Q: The target is a bacterial luciferase-like domain-containing protein, possibly just one domain of it: MPVKFGLAFATAGPLADPDLFETLVTTAEEVGMESLWAVEHVVLPVGFQSKYPYSKDGRFPGGEKAAIPDPIVALSYAAGMTKKIRLATGIMILPQRNPLYVAKEWATLDVLSRGRAMMGIGIGWLKEEMEVVGVPFKQRAARAEESVQAIRSLWREEPEAFNGQFFNWEPLHSNPKPVQKPGVPIIVGGNVDGAARRAARVGDGFYPASGSLKTLPGLLDAMRDECAKIGRDPRDIELTTAAGQLDPGRVRQYEDIGASRLMINPPAYDAEGIKRGLNEFAESVLAKV

The starting design is a 94-residue minibinder: MKKTVAMKRLEEFAKEFFKKVYENQKDKKKVKRMKKRLFKIFKNIKDDEAFFYVEYHFLTFAYEWSKDGFKGDLDEISSLLDFLEGIVEKSNKN

The predicted pose of the binder on its target:
């Protein structure tokens, strides 16, 4: 299967402007991008001390001011103006949300998009955000894994009781169900061994957002080790990684490691630049791989 | 490392951004130093992870900072450069 190409950060910052967002979304589909990936932060508390995992000093510059639209609402808007491009989060902070609402929202998006949804999840890094939402930060990993099980239970055709550490209910109807069977693909994000192992336990895919040719092999070893412990074939887990800058040679390097999807950033934040940059990518990479 | 189309585009944007900052700021010498510092950051990018986050954060910052005609506070650019240097340094230590 040829490697697929996704567009990261597709809803953030300047892309909260509906005209610019429409330009990005429609151009991405026209040039042959396979997917759009939205990010999430519901709030950014003033003066937070938690460390941004992708920088040396942990700072999150300009983040408190940045528009970060709700990813499900933004992707539903994108669904209405597209026919083929897939609609994903990279990532949604699953433990901050009630799984009853998540199951309903993603089934609805999947129906409205005719089977294009991909639910990328993470456990969050911003302690202050999670605690303001009312979720203890220490519980985030366990809540996320249980939430995956609860969501999949709600997507099954027959109602089931659910009896977990955090969520408990007698059988519930939740409709519609996803168009995709057995459900919307669940992609586990994160850049540490724990996330790779979580992908093995509960995921249909793994998305190490800061993986590189240098660091991916170690993460994949952790994922495969967990698969071996639970008797799972690691080839059943789709690998997506942030690649940033690509040419046909780099695409082949990622393919050799087992990547199925490579992510690039929006190339610009003006309409002309978006069109030019995405067409340049199509000509220099998509057409040649 | 051969420059990709994406790196060339990023460098072209950075040149244009700093040209406009230079034209619209009093402290011409500081602007020249900040431009040189950014291109050193780009030169020190050794893997795709660093490129991915440097590209995203620089472009989104530059767009927002530029809304007032390139007359914003230069210390905000300096803070961004500190942050971008941190991304590259962290990536290079992995």
């Amino acid at each position: 299967m040829p490697v697929k190409f996704g567009l990261a950060f597709a809803t953030a910052g300047p892309l909260a402007d509906p005209d610019l967002f429409e330009t990005l979304v429609t151009t991405a589909e026209e040039v042959g991008m396979e997917s759009l990936w939205a990010v999430e932060h519901v709030v950014l508390p003033v003066g937070f001390q938690s460390k941004y995992p992708y920088s040396k000093d942990g700072r999150f510059p300009g983040g408190e001011k940045a528009a970060i639209p709700d990813p499900i609402v933004a992707l539903s808007y994108a669904a209405g103006m597209t026919k083929k491009i897939r609609l994903a989060t990279g990532i949604m902070i699953l433990p901050q949300r009630n799984p009853l609402y998540v199951a309903k929202e993603w089934a609805t998006l999947d129906v409205l998009s005719r089977g294009r949804a991909m639910m990328g999840i993470g456990i969050g890094w911003l302690k202050e955000e999670m605690e303001v939402v009312g979720v203890p930060f220490k519980q985030r990993a366990a809540r996320a894994e249980e939430s995956v099980q609860a969501i999949r239970s709600l997507w099954r055709e027959e109602p089931e009781a659910f009896n977990g550490q955090f969520f408990n209910w007698e059988p519930l109807h939740s409709n519609p169900k996803p168009v995709q069977k057995p459900g919307v693909p669940i992609i586990v994000g994160g850049n540490v061994d724990g996330a790779a192992r979580r992908a093995a336990r509960v995921g249909d895919g793994f998305y190490p957002a800061s993986g590189s040719l240098k660091t991916l092999p170690g993460l994949l070893d952790a994922m495969r080790d967990e698969c071996a412990k639970i008797g799972r074939d690691p080839r059943d887990i789709e690998l997506t990684t942030a690649a940033g800058q690509l040419d046909p040679g780099r695409v082949r390097q990622y393919e050799d490691i087992g990547a199925s999807r490579l992510m690039i950033n929006p190339p610009a934040y003006d309409a002309e630049g978006i069109k030019r940059g995405l067409n340049e990518f199509a000509e220099s990479v998509l057409a040649k791989v | 490392m051969k420059k990709t189309v994406a790196m060339k585009r990023l460098e072209e944007f950075a040149k244009e951004f700093f040209k406009k900052v230079y034209e619209n700021q009093k402290d011409k010498k500081k602007v020249k130093r900040m431009k040189k510092r950014l291109f050193k950051i780009f030169k020190n990018i050794k893997d795709d992870e660093a490129f991915f986050y440097v590209e995203y954060h620089f472009l989104t910052f530059a767009y927002e900072w530029s809304k007032d005609g390139f007359k914003g506070d230069l210390d905000e650019i300096s803070s961004l450069l500190d942050f971008l240097e941190g991304i590259v340094e962290k990536s290079n230590k992995n």

Where do they meet?

A: The binder's third helix lies against target loops, with its Phe52 among target Phe9, Ala242, Met263 and their neighbors. Its first helix reaches target Pro267 and Glu280, and its fourth follows the target loop around Lys56. All structures and outcomes here are computed, not measured, with effects on binding inferred from models of the complex.

Q: What does Phe13→Gln do to the binder?

A: It ranks better than the start. Phe13, in the first helix, has no steady target contact, whereas glutamine hydrogen-bonds to the backbone of target Pro267. Its amide probably supplies a polar partner that the ring cannot. This mutant becomes the current lead, on which further swaps are made.

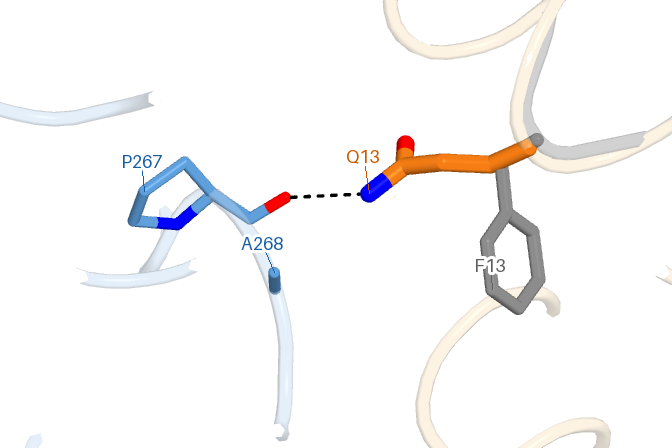
Phe13→Gln beside target Pro267 and Ala268, with the old side chain gray, the new one orange and target residues blue. Each close-up shows one of several predicted models, with close polar atoms joined by dashes; the description keeps to bonds found in a majority of the models.

Q: And Arg9→Leu + Gly86→Glu + Lys90→Tyr?

A: The calculation disfavors it. Binder position 9 trades its salt bridge with target Glu280 for packing against Gly277, and position 90 loses its hydrogen bond to the target's Pro53 backbone. The new Glu86 pairs with target Arg59 but also approaches the like-charged Asp57. Any of the three could be responsible.

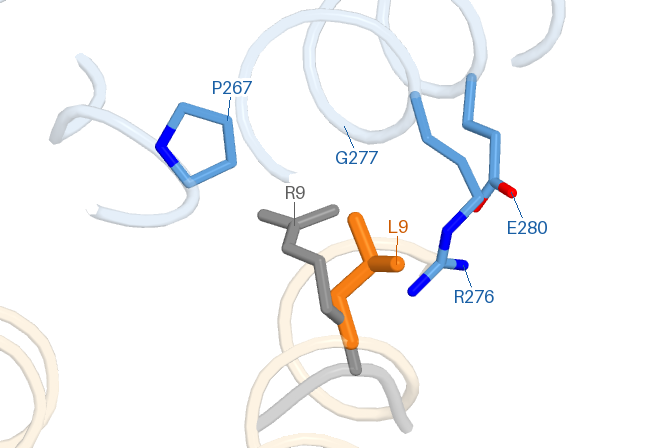
Arg9→Leu with target Pro267, Arg276, Gly277 and Glu280.

Q: How does Glu49→Ala + Glu64→Tyr + Asn94→Gln fare?

A: This mutant is favored, and all three swaps join Gln13 in the current lead. In the third helix, Ala49 still rests against target Ser210, though without glutamate's hydrogen bond. Two previously unengaged positions now reach the target: Tyr64 lies against target Gly13 and Pro14, and the terminal Gln94 meets target Thr215. The added packing may outweigh that bond and the contacts binder Thr60 loses, but no single swap can be credited.

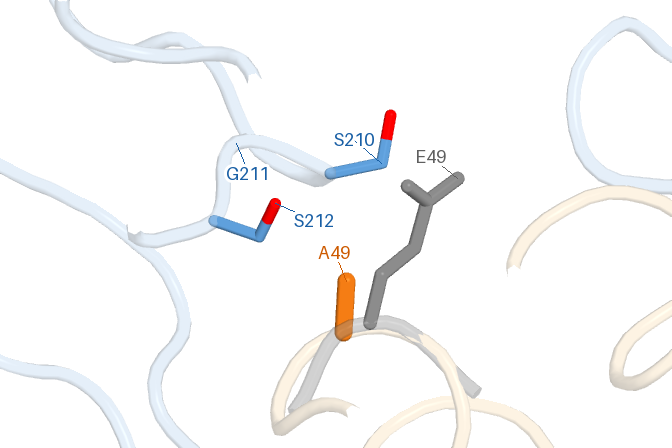
Glu49→Ala with target Ser210, Gly211 and Ser212.

Q: What about Tyr53→Asn?

A: The ranking hardly moves, so the current lead stays. The third-helix tyrosine sits against target Phe9, Tyr54 and Ser210, while the smaller asparagine only grazes Ser210. The contacts do not explain why that loss is tolerated.

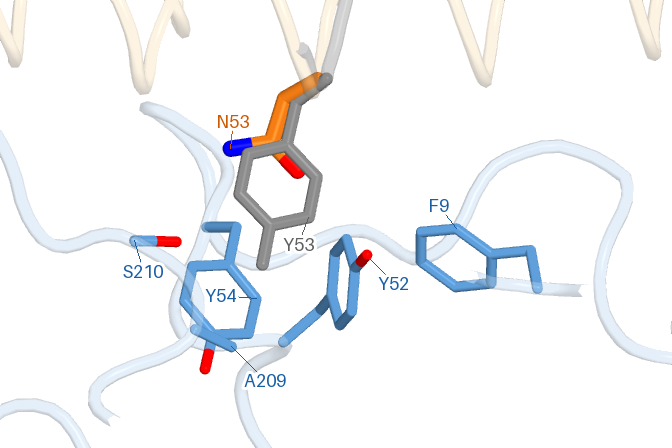
Tyr53→Asn with target Phe9, Tyr54 and Ser210.

Q: Along the same helix, what comes of Glu55→Gln?

A: It ranks about level and is not kept. Both side chains hydrogen-bond to target Asn265, which suggests that this contact needs no charge.

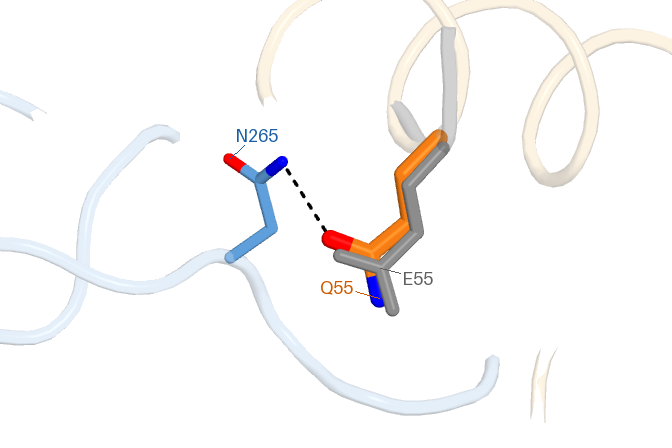
Glu55→Gln with target Asn265.

Q: And Asp48→Ala + Asp82→Ala + Lys90→Leu?

A: That combination ranks worse. Ala48 still touches target Ala243 but cannot make aspartate's salt bridge to target Arg250 or its hydrogen bond to Tyr254. Leu90 lies along target Tyr54, Ser55 and Lys56, giving up the bond to the Pro53 backbone. Binder position 82 has no lasting contact either way, so the lost polar links are the likelier cause.

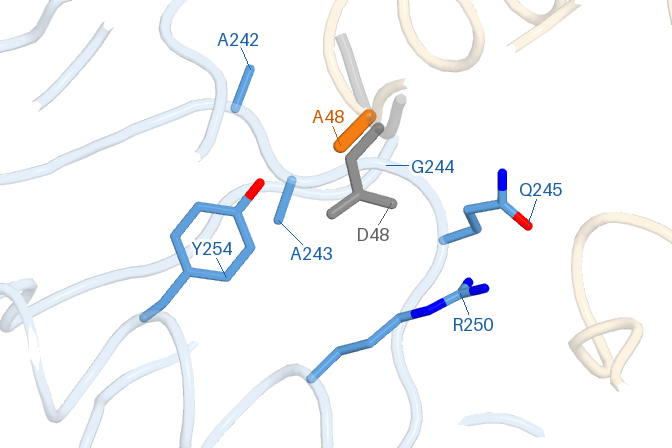
Asp48→Ala with target Ala243, Arg250 and Tyr254.

Q: What happens with Lys2→Glu + Ser79→Ala + Glu89→Asp?

A: It is neither favored nor disfavored, and the current lead stands. Binder positions 2 and 79 engage the target neither before nor after. In the fourth helix, Glu89's salt bridge to target Lys56 fades to a glancing contact with the shorter aspartate, at no evident cost.

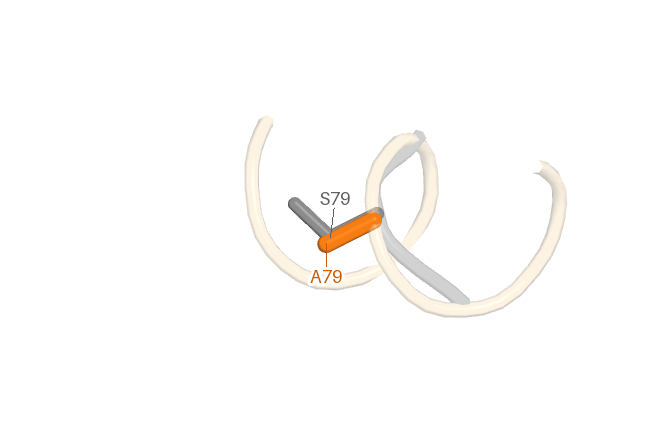
Ser79→Ala, with no target residue near enough to draw.

Q: And Glu89→Asp alone?

A: Again the ranking is essentially unchanged. This time aspartate keeps the salt bridge to target Lys56. Similar outcomes with and without that bridge suggest it contributes little.

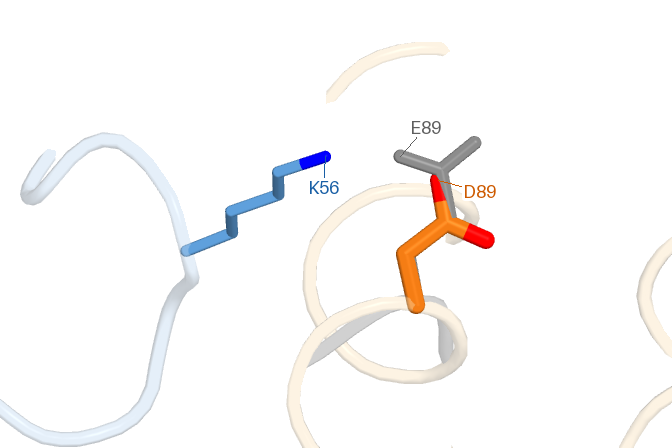
Glu89→Asp with target Lys56.

Q: Where does Asp48→Phe + Tyr53→Leu + Gln94→Lys land?

A: It ranks far worse than the current lead. Phe48 presses against target Leu213, Arg250 and Tyr254 but offers neither a charge nor a hydrogen-bonding group. Leu53 retains only target Tyr54, and Lys94 leaves target Thr215 to brush Lys214. Since asparagine is tolerated at binder position 53, losing Asp48 is a plausible cause, though the swaps may compound one another.

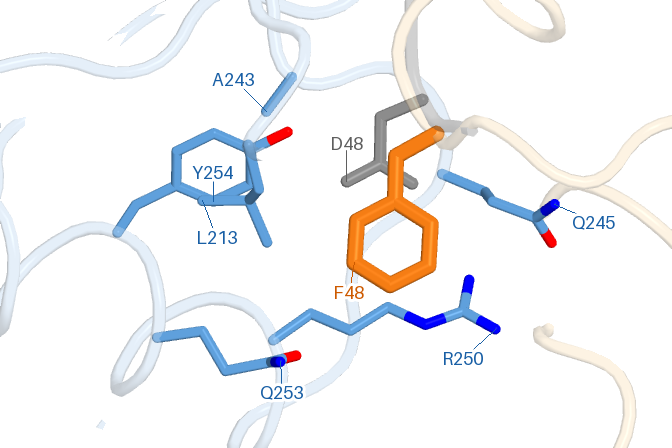
Asp48→Phe with target Leu213, Arg250 and Tyr254.

Q: What does Tyr63→Glu give?

A: A mutant that the calculation disfavors. Either side chain reaches from the third helix to target Pro14 and Tyr269, but a carboxylate probably suits those rings less well than an aromatic group does. The neighboring binder Tyr64 also loses touch with target Pro14.

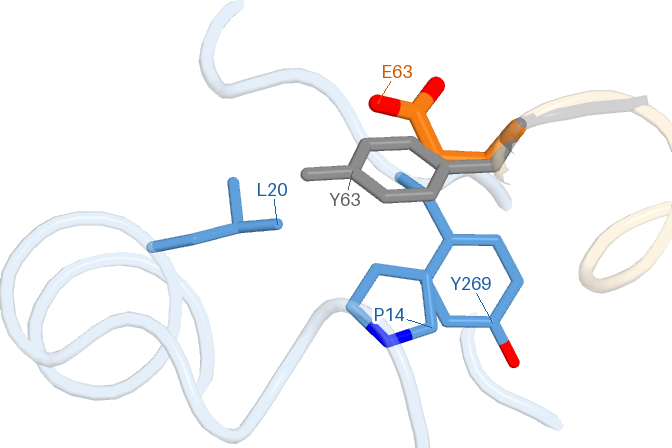
Tyr63→Glu with target Pro14, Leu20 and Tyr269.

Q: How about Lys2→Glu by itself?

A: It makes no appreciable difference. This position in the binder's opening loop has no stable target partner with either charge. Binder Gln94's contact with target Thr215 disappears, hinting that it is dispensable.

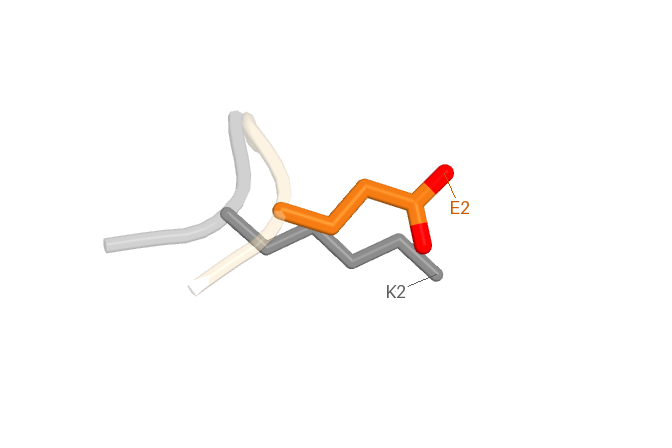
Lys2→Glu, with no target residue close enough to show.

Q: And Thr4→Asn + Arg9→Tyr + Phe51→Ser?

A: Together they rank worse. Asn4 touches target Gln245 and Leu246 but lacks threonine's hydrogen bond to Gln245. Tyr9 gains hydrogen bonds to target Arg276 and the Gly273 backbone while forfeiting the Glu280 salt bridge. The small Ser51 scarcely reaches target Gly244 and Gln245, which phenylalanine covers. The new bonds apparently fail to offset the losses, whose separate costs are unknown.

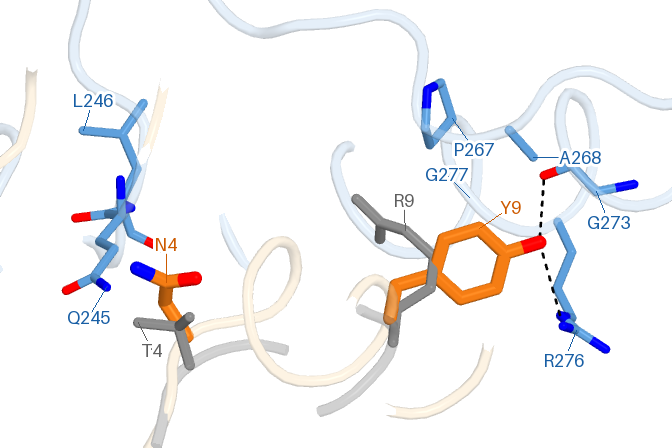
Thr4→Asn + Arg9→Tyr with target Gln245, Leu246, Gly273 and Arg276.

Q: What is the result for Asp48→Tyr?

A: It is disfavored. Tyrosine lies against target Leu213, Arg250 and Tyr254 and hydrogen-bonds to Arg250 and Gln253, but the salt bridge and the bond to Tyr254 are gone. This swap isolates binder position 48 and agrees with the mutants carrying alanine or phenylalanine there: a compact, negative side chain seems to suit the spot beside target Arg250.

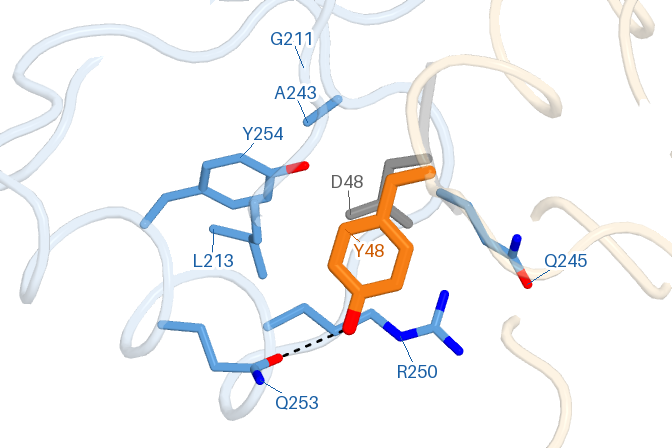
Asp48→Tyr with target Leu213, Arg250, Gln253 and Tyr254.

Q: How does Ile87→Phe compare?

A: It roughly ties with the current lead and is not adopted. The fourth-helix isoleucine skims target Tyr54 and Ser55, and the larger ring settles against Tyr54 without a clear predicted benefit.

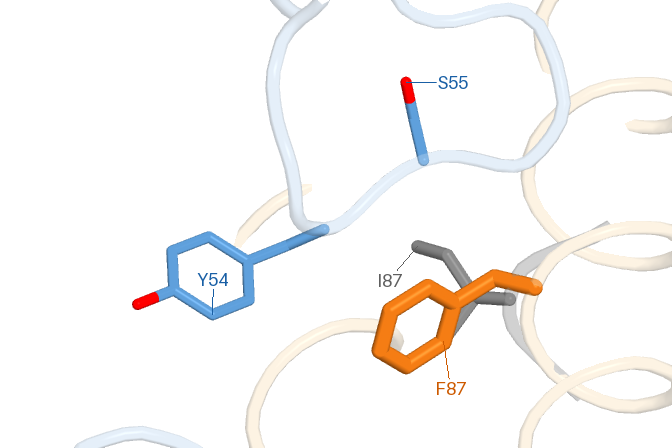
Ile87→Phe with target Tyr54 and Ser55.

Q: Which design comes out best overall?

A: The one carrying Phe13→Gln + Glu49→Ala + Glu64→Tyr + Asn94→Gln, which ranks better than the start and has a confidently predicted interface: MKKTVAMKRLEEQAKEFFKKVYENQKDKKKVKRMKKRLFKIFKNIKDDAAFFYVEYHFLTFAYYWSKDGFKGDLDEISSLLDFLEGIVEKSNKQ

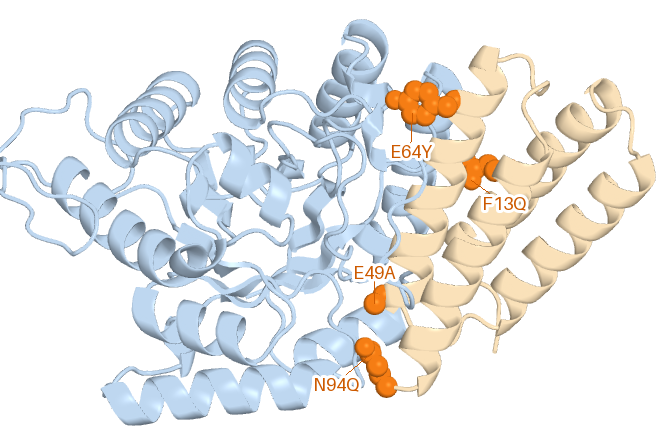
The whole final complex, with the target pale blue, the binder pale orange and side chains that differ from the start as orange spheres.

Q: So what does this target want from a binder?

A: The predictions favor a third helix with aspartate at 48, facing target Arg250 and Tyr254, and tyrosine over glutamate at 63, against target Pro14 and Tyr269. Binder Phe52 is deeply engaged in the models, though no swap tests it. In the first helix, they favor glutamine at 13, bonding to the target's Pro267 backbone. A small Ala49, aromatic Tyr64 and polar Gln94 are favored as a set.

Keeping the binder's charged Arg9 and Lys90, hydrogen-bonding Thr4 and aromatic Phe51 looks prudent, although that evidence comes only from combined swaps. Binder positions 2, 53, 55, 79, 87 and 89 each tolerate at least one alternative. The calculation argues for avoiding a neutral ring at 48 or an acid at 63, and extra packing does not reliably make up for a lost salt bridge.